The target is a DUF6916 domain-containing protein from Alphaproteobacteria. Its binding site is built mostly from strands, with exposed hydrophobic side chains and a few charged ones. The binder is an antibody Fv. All structures and binding effects here are computed, and none is measured.

Target sequence: MMEVERPITVGDFAPRVGKTFAVPVRGHRLEMRLDAAQELPGSSRIGGGFRLEFIGPLDPVLAQGIFPFEIARDRYEIFVVPIARDQSCTRYEAVFF

Starting design: VH: EVQLVESGPSLVKPSQTLSLTCSVTGDSSTRVIVNWIRKFPGNKLEFMGYINFNDNTYYKPSLKSRISITRDTSKNQYFLQLNSVTAEDTATYYCARENIVTADDDELSAYWGQGTSVTVSS VL: DIQMTQTTSSLSASLGDGITISCRASQDIADLLNWYQQKPDGTVKLLIYYANNLASGVPSRFSGSGSGTDYSLTISNLEQEDIATYFCQQSFNRLTTFGGGTKLEIK

Structure prediction before any mutation:
């Protein structure tokens, strides 16, 4: 059975808040914990608008860009932007709007 | 070679809408971000907003109520609308295109237009 | 907003000299700092991306350094074509911001 590509929705992520995604980048596999998945009102996006927040290692930092986020057998190409750093981690946001 | 050219009126009256077009040629890339940036008298640069290849936009919060960025993918053109202009919107307006970094292509490239001067005056 | 400060607004140097231009961010921007050159004719060119990476086609006499909040652009062996205004840009977040620029003149 061939799987048909479907629009990504907040439902793909909400059950996974608190879970860790692997992000393969140039010989590294960064761990990105999904910290928030929130609906965004007022979007014309098919499947609705939403935002995600991920917590990754302090270093290396990902510049804004599109990266593969893998969990179990699922893989998502996500545009992320770093939004904050503290002494231990870097936080990223993805917005689907 | 990637080239960007801004076009539109050079003079706009207060309270009107400023409408500018950015025409892009020579760009074979589809995964790009196009920014609108303006340079005020006195040479200060201000990022206004962007649109990406998925039509997602981001606007500087102070402009969000007055700005709209759209595109026409068939013509490779990008549009800026700025509503309710005042003399403080007098600036040189630029469009700037950058690639989107990925795990496989982490080199940044960026191209700017030459800018178009806009004066807001009665 | 992340404020970017270039305290030197203009500077004058001789052909063949080296110069350093400083840029300071109001918070840690994790090396996500770019340098641009704007020539007198208005042409803007990316020189350095992510603190210390030389952009394609840029002469090796340009280099970038720094980390955290403090960054520098160094130009060695100054040439006439280097007459321009140089500005930094943080790309740590979506609300990208620019330094006030440093105008270089060759005497």
């Amino acid at each position: 059975m061939m799987e048909v590509e479907r629009p990504i929705t907040v439902g793909d992520f909400a059950p996974r808040v608190g879970k860790t995604f692997a992000v393969p980048v140039r010989g590294h596999r960064l761990e990105m914990r999904l910290d928030a998945a929130q609906e965004l009102p007022g979007s014309s996006r098919i499947g609705g608008g939403f935002r995600l927040e991920f917590i990754g290692p302090l270093d290396p930092v990902l510049a804004q860009g599109i990266f593969p986020f893998e969990i179990a057998r699922d893989r998502y190409e996500i545009f992320v932007v770093p939004i904050a750093r503290d002494q231990s981690c870097t936080r990223y946001e993805a917005v689907f709007f | 070679e990637v080239q960007l050219v801004e076009s539109g009126p050079s003079l706009v009256k207060p309270s009107q809408t400023l409408s500018l077009t950015c025409s892009v040629t020579g760009d074979s890339s589809t995964r790009v971000i196009v920014n609108w940036i303006r340079k005020f008298p006195g040479n200060k640069l201000e990022f206004m907003g962007y649109i990406n290849f998925n039509d997602n936009t981001y606007y500087k919060p102070s402009l969000k109520s007055r700005i709209s960025i759209t595109r026409d993918t068939s013509k490779n053109q990008y549009f800026l609308q700025l509503n309710s202009v005042t003399a403080e919107d007098t600036a040189t307006y630029y469009c700037a295109r950058e690639n989107i970094v990925t795990a496989d292509d982490d080199e940044l490239s960026a191209y700017w237009g030459q800018g178009t001067s806009v004066t807001v005056s009665s | 907003d992340i404020q970017m400060t270039q305290t030197t607004s203009s500077l004058s140097a001789s052909l063949g000299d080296g110069i350093t231009i400083s840029c300071r961010a109001s918070q840690d921007i994790a090396d996500l700092l770019n340098w641009y050159q704007q020539k007198p004719d208005g042409t803007v060119k990316l020189l350095i991306y992510y603190a210390n990476n030389l952009a394609s086609g840029v002469p090796s006499r340009f280099s970038g350094s720094g980390s955290g909040t403090d960054y520098s652009l160094t130009i060695s062996n100054l040439e006439q074509e280097d007459i321009a205004t140089y500005f930094c840009q943080q790309s740590f977040n979506r609300l990208t911001t620019f330094g006030g620029g440093t105008k270089l003149e060759i005497k």

Numbering runs sequentially along each chain, and binder residues are marked VH or VL. At the start, VH covers target I66 and F79, hydrogen bonds to Q64 and the I66 backbone, and forms a salt bridge with R26. VL lies against target V61, A63 and the stretch from V81 to R85, with salt bridges to R85 and E93.

The first mutant combines I to R at VH position 33, Y to L at VL position 50 and F to Y at VL position 92, which together are predicted to impair binding severely. The original side chains rest on target F79, A63 and P82 to R85, respectively. The mutant has no reliable pose. A charge beside target F79 may be costly, but its effect cannot be separated from the others. The start remains the working design.

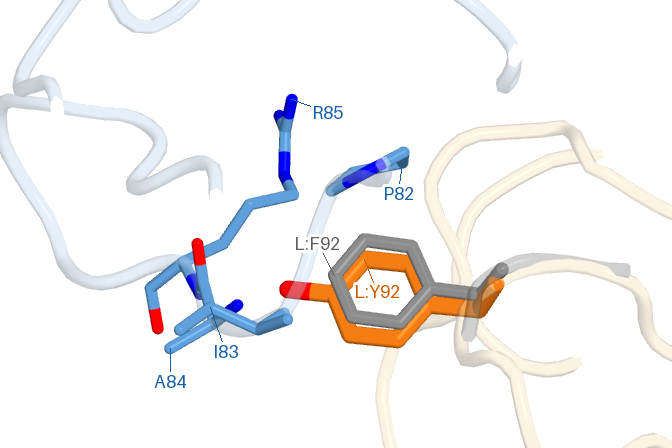
F to Y at VL position 92, overlaid on the earlier pose, with the old side chain gray, the new one orange and target P82 to R85 blue. The close-ups each come from a single predicted structure, whose polar contacts are dashed; the text goes by what most predictions agree on, which may be fewer bonds.

Here the binder carries I to Y at VH position 100 and R to L at VL position 94, and is predicted to fall far short of the working design. VH I100 fits against target G65, I66 and F79, while VL R94 lies on target V81 and pairs with E93. The mutant cannot be placed with confidence. Tyrosine may be too bulky, and leucine offers the glutamate no polar partner. Neither change is kept.

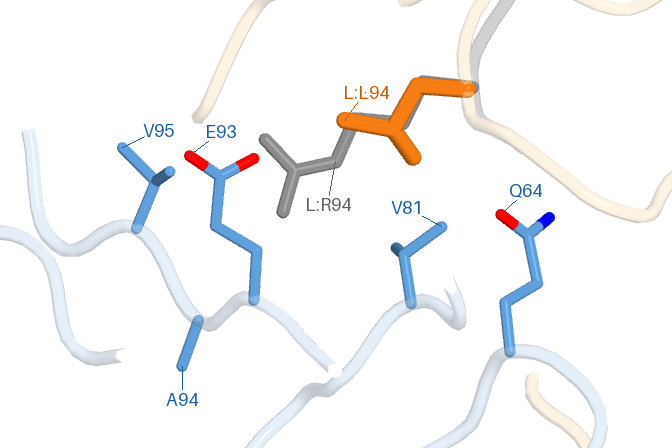
R to L at VL position 94, overlaid on the earlier pose near target V81, E93 and V95.

As I read the prediction, A to G at VL position 30 is a gain for binding. The alanine sits against target V61 and R85, which glycine only grazes. However, VL D28 now packs against target R85 as well as pairing with it, and VL F92 reaches target T90. Removing the methyl group may let these neighbors settle closer. This mutant becomes the working design.

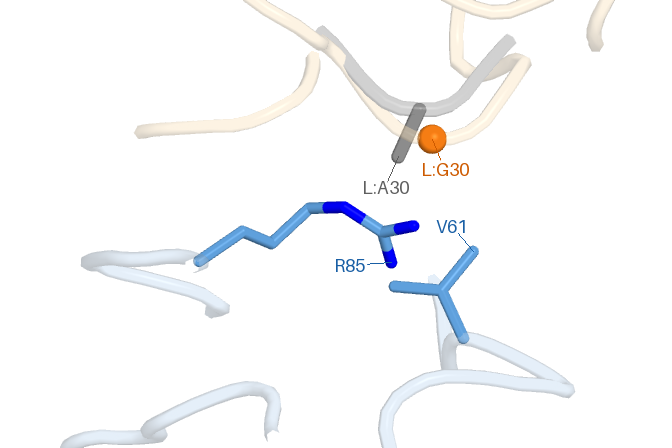
A to G at VL position 30, beside target V61 and R85.

N to F at VH position 52, with D to N at VL position 28 and G to R at VL position 30, greatly weakens predicted binding. The Fv adopts a different pose. VH N52 skims target F79, whereas VH F52 lands on target V61 and R85. VL N28 loses the salt bridge to target R85, and VL R30 pairs with target E31. Removing an acid and adding a base near target R85 plausibly disfavors the original arrangement. The changes are dropped.

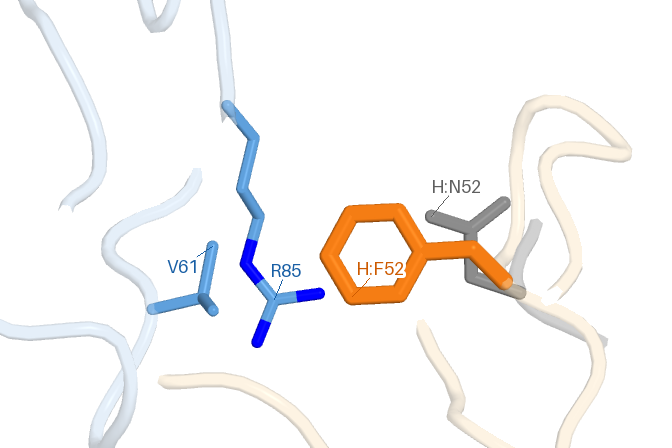
N to F at VH position 52 near target V61 and R85, with the earlier binder overlaid on the mutant's pose.

When introduced into VL, G to L at position 30, Y to S at position 50 and N to V at position 93 sharply impair modelled binding. Beforehand, VL G30 grazes target V61 and R85, VL Y50 covers target A63, and VL N93 brushes target V81 and P82. No dependable pose emerges afterward. Leucine may crowd its surroundings, and serine may leave the alanine uncovered. The working design stands.

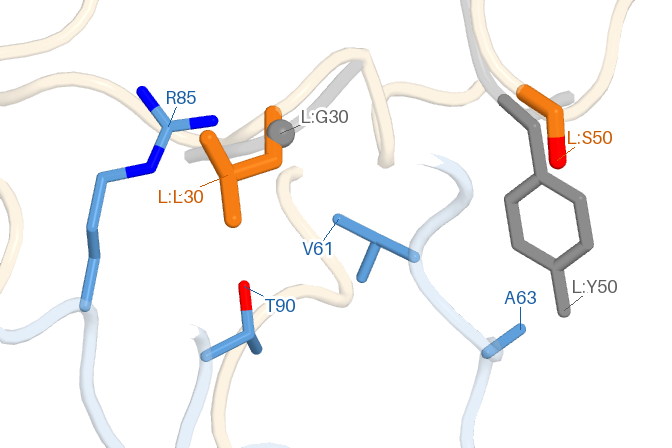
G to L at VL position 30 and Y to S at VL position 50, with target V61, A63, R85 and T90.

With I to L at VH position 33 and V to I at VH position 101, the binder is expected to underperform the working design by a wide margin. VH I33 normally rests on target F79, and VH V101 bonds backbone to backbone with target I66. In the mutant's different pose, VH L33 just reaches target R73 and D74, and the VH I101 backbone bonds to target R16. Both changes preserve hydrophobicity, so shape probably matters at one or both positions. The pair is set aside.

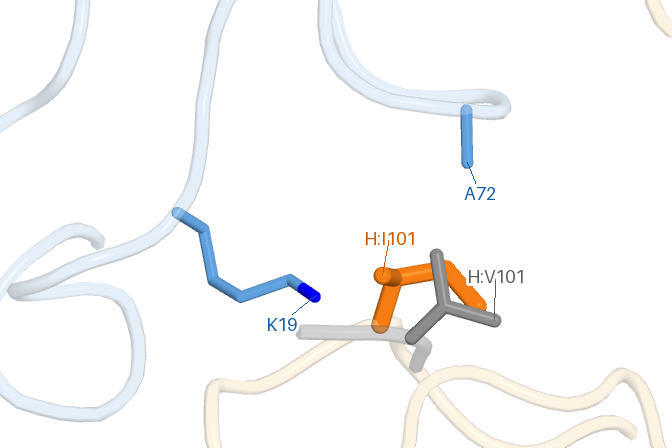
V to I at VH position 101 near target K19 and A72, with the earlier binder overlaid on the mutant's pose.

The way I see it, L to P at VL position 32 is a large predicted loss. Leucine spans target V61 and A63, while proline holds only V61. VL F92 gains contact with target V61, but VH N56 loses a hydrogen bond to the target V95 backbone. Proline's shorter reach and constrained backbone could both contribute. Leucine stays.

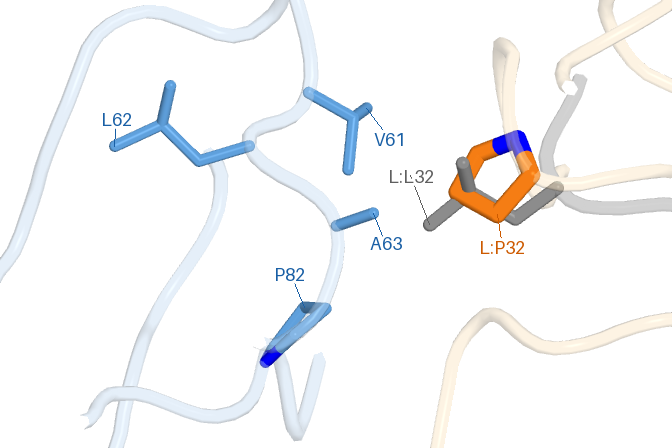
L to P at VL position 32, with target V61, L62, A63 and P82.

D to P at VH position 106 strongly weakens computed binding. The aspartate lies against target R26 and forms a salt bridge with it, and the proline mutant has no trustworthy pose. In this background, the loop may depend on that charge pair or tolerate the added rigidity poorly. The change is not kept.

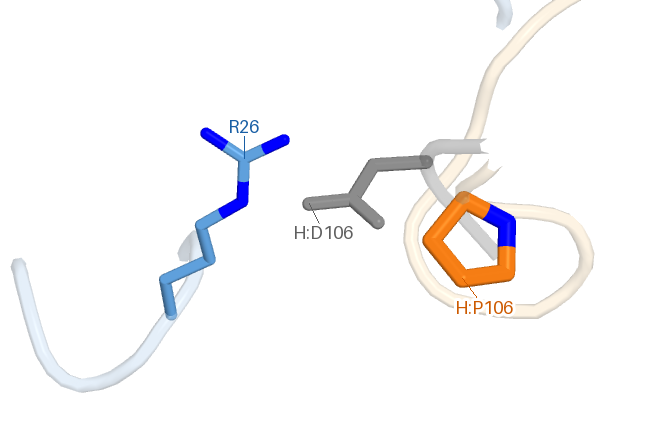
D to P at VH position 106, overlaid on the earlier pose beside target R26.

Introduced together, I to L at VH position 33, I to T at VH position 100 and G to A at VL position 30 greatly impair predicted binding. The pose shifts, and none of the new residues holds a steady contact, so the isoleucines' packing on target G65, I66 and F79 disappears. Also lost are the VH E98 hydrogen bond to target Q64 and the packing of VL D28 and VL F92 on target R85 and T90. A poorer fit around target F79 may be responsible, though no change is isolated. All are discarded.

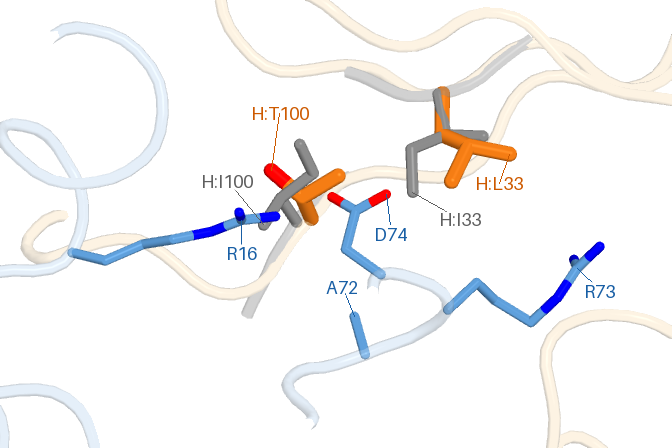
I to T at VH position 100 and I to L at VH position 33 near target R16 and A72 to D74, with the earlier binder overlaid on the mutant's pose.

The binder carrying T to I at VH position 102 falls far behind the working design in modelled binding. Threonine only brushes target I66 and F67, and the mutant cannot be placed reliably. Such light contacts do not explain so large a loss. Threonine is retained.

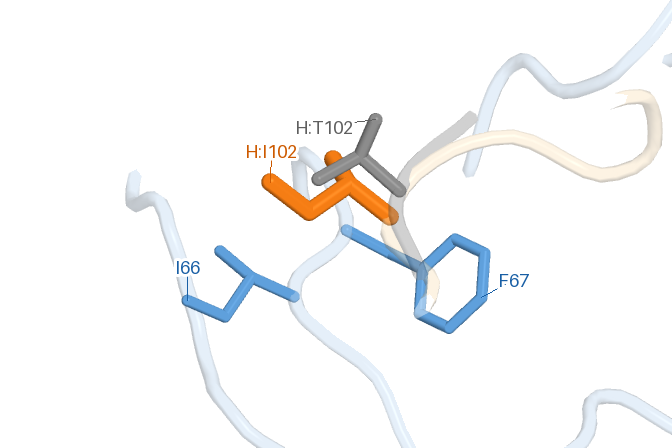
T to I at VH position 102, overlaid on the earlier pose beside target I66 and F67.

I read R to Y at VL position 94, with T to A at VL position 96, as a predicted gain. VL R94 contacts target V81 and forms a salt bridge with E93. VL Y94 lies across target V81, I83 and E93 and hydrogen bonds to the glutamate. The ring seems to cover more of the strand surface while its hydroxyl preserves a polar link. Neither residue at VL position 96 has a steady target contact, though an indirect contribution is possible. Both changes enter the working design.

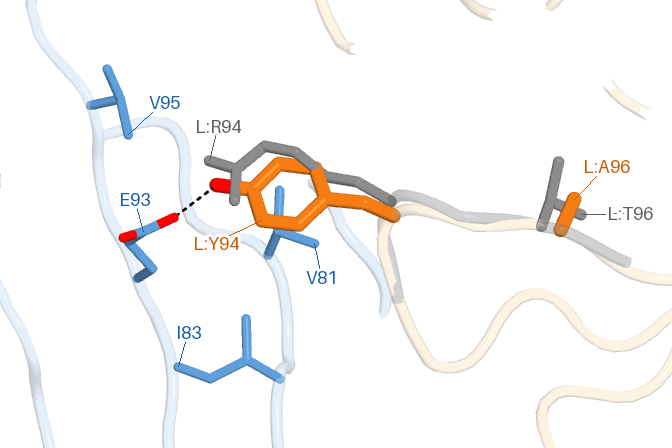
R to Y at VL position 94 and T to A at VL position 96, with target V81, I83, E93 and V95.

N to G at VL position 93 leaves predicted binding about as it is. Asparagine lightly touches target V81, P82 and I83, while glycine makes a main-chain hydrogen bond with the target P82 backbone. Added flexibility may offset the new bond. The working design keeps asparagine.

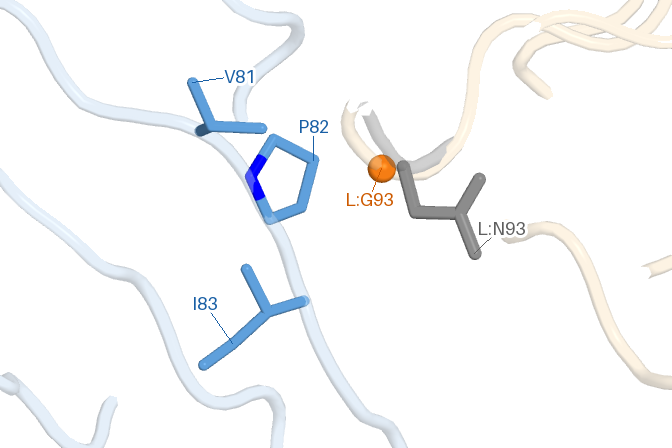
N to G at VL position 93, beside target V81, P82 and I83.

When introduced into VH, E to M at position 98, T to I at position 102 and D to L at position 106 severely impair computed binding. The pose changes, and VH M98 sits on target F79 where the glutamate had bonded to target Q64. VH I102 leaves target I66 and F67 for I78, F79 and F96, with a backbone hydrogen bond to target R45. VH L106 loses target R26. Trading polar groups for hydrophobic ones may encourage this alternative placement. None of the changes is carried forward.

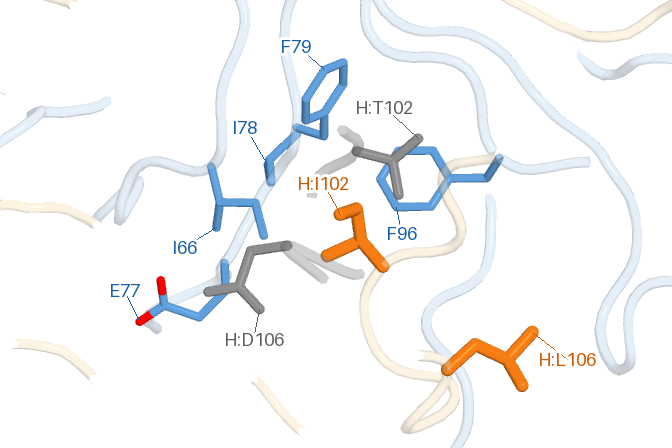
T to I at VH position 102 and D to L at VH position 106 near target I66, I78, F79 and F96, with the earlier binder overlaid on the mutant's pose.

Here the updated binder carries D to P at VH position 106, and is predicted to underperform the working design badly. Aspartate again pairs with target R26, and proline again yields no reliable pose. The intervening VL changes apparently do not compensate. The working design is unchanged.

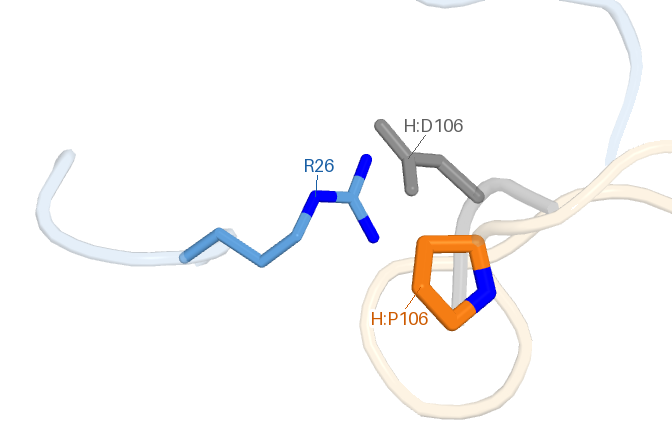
D to P at VH position 106, laid onto the working design's pose next to target R26.

To my eye, R to P at VH position 31 is a large loss in predicted binding. Arginine rests against target I66, presumably through the nonpolar part of its side chain. The mutant has no confident placement, and proline may remove that packing or distort the loop. Arginine stays.

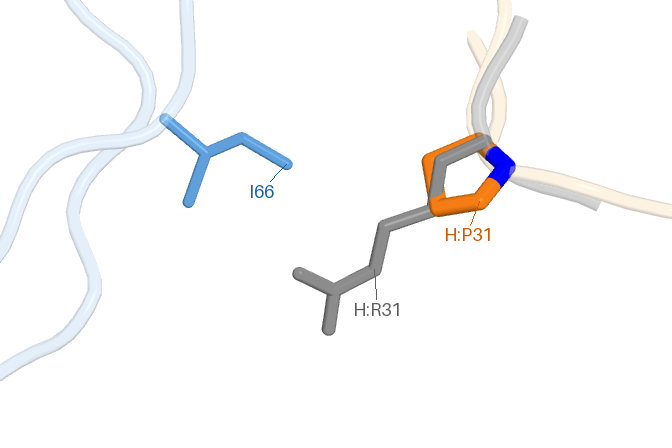
R to P at VH position 31, overlaid on the earlier pose beside target I66.

In VH, N to L at position 52, V to I at position 101 and D to P at position 106 together strengthen predicted binding. VH L52 packs against target F79, which asparagine only skims. VH I101 keeps the backbone hydrogen bond with target I66 and adds contact with F67. VH P106 gives up the salt bridge to target R26 and has no steady contact. The added hydrophobic packing may make that bridge dispensable, although individual contributions are unresolved. It also suggests that the earlier loss with VH I101 depends on its partner there, VH L33. All three changes are kept.

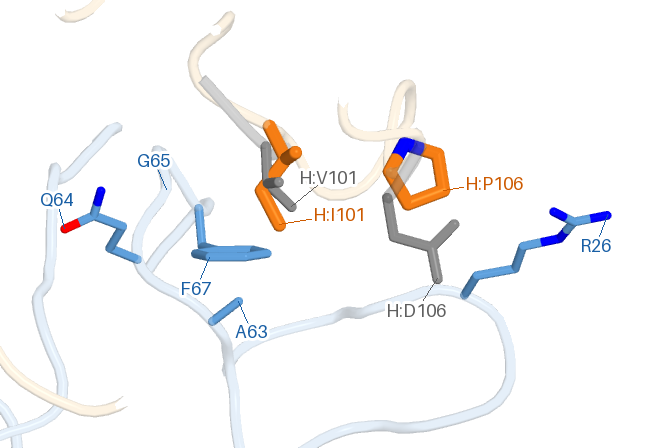
V to I at VH position 101 and D to P at VH position 106, with target R26, A63, Q64, G65 and F67.

This mutant is the best design overall, with a confidently modelled interface and predicted binding far better than the start. Its new residues are VH L52, I101 and P106, and VL G30, Y94 and A96.

Final design: VH: EVQLVESGPSLVKPSQTLSLTCSVTGDSSTRVIVNWIRKFPGNKLEFMGYILFNDNTYYKPSLKSRISITRDTSKNQYFLQLNSVTAEDTATYYCARENIITADDPELSAYWGQGTSVTVSS VL: DIQMTQTTSSLSASLGDGITISCRASQDIGDLLNWYQQKPDGTVKLLIYYANNLASGVPSRFSGSGSGTDYSLTISNLEQEDIATYFCQQSFNYLATFGGGTKLEIK

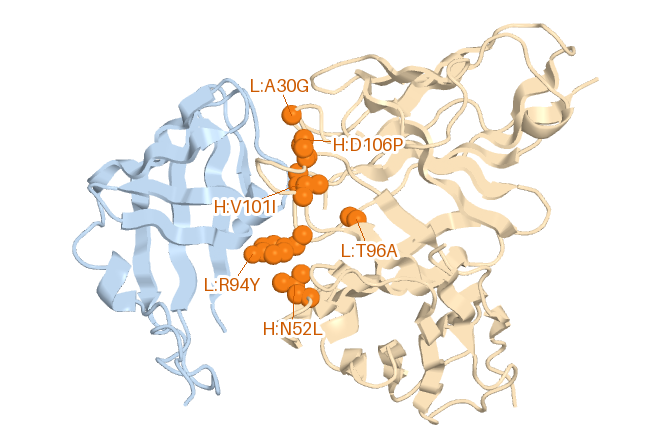
The final complex, with the target pale blue, the binder pale orange and side chains that differ from the start as orange spheres.

The predictions favor close-fitting hydrophobic cover over target I66, F67 and F79, supplied by VH I33, L52, F53, I100 and I101, with VH R31 alongside. Hydrogen bonds accompany this packing, from VH E98 to target Q64, from the VH I101 backbone to target I66, and from VH N56 to the target F97 backbone. In VL, they favor an acid at position 28 facing target R85, glycine at 30, and leucine at 32 and tyrosine at 50 around target A63. Aromatic VL F92 covers target P82 to R85 and T90, while VL Y94 combines packing on target V81 and I83 with a hydrogen bond to E93.

The predictions disfavor proline at VH position 31 or VL position 32, and isoleucine at VH position 102. Replacing VH I33 or I100, or placing a large residue at VL position 30, also fares poorly, though only combined changes test these. The salt bridge to target R26 appears worth keeping unless packing improves around target F67 and F79.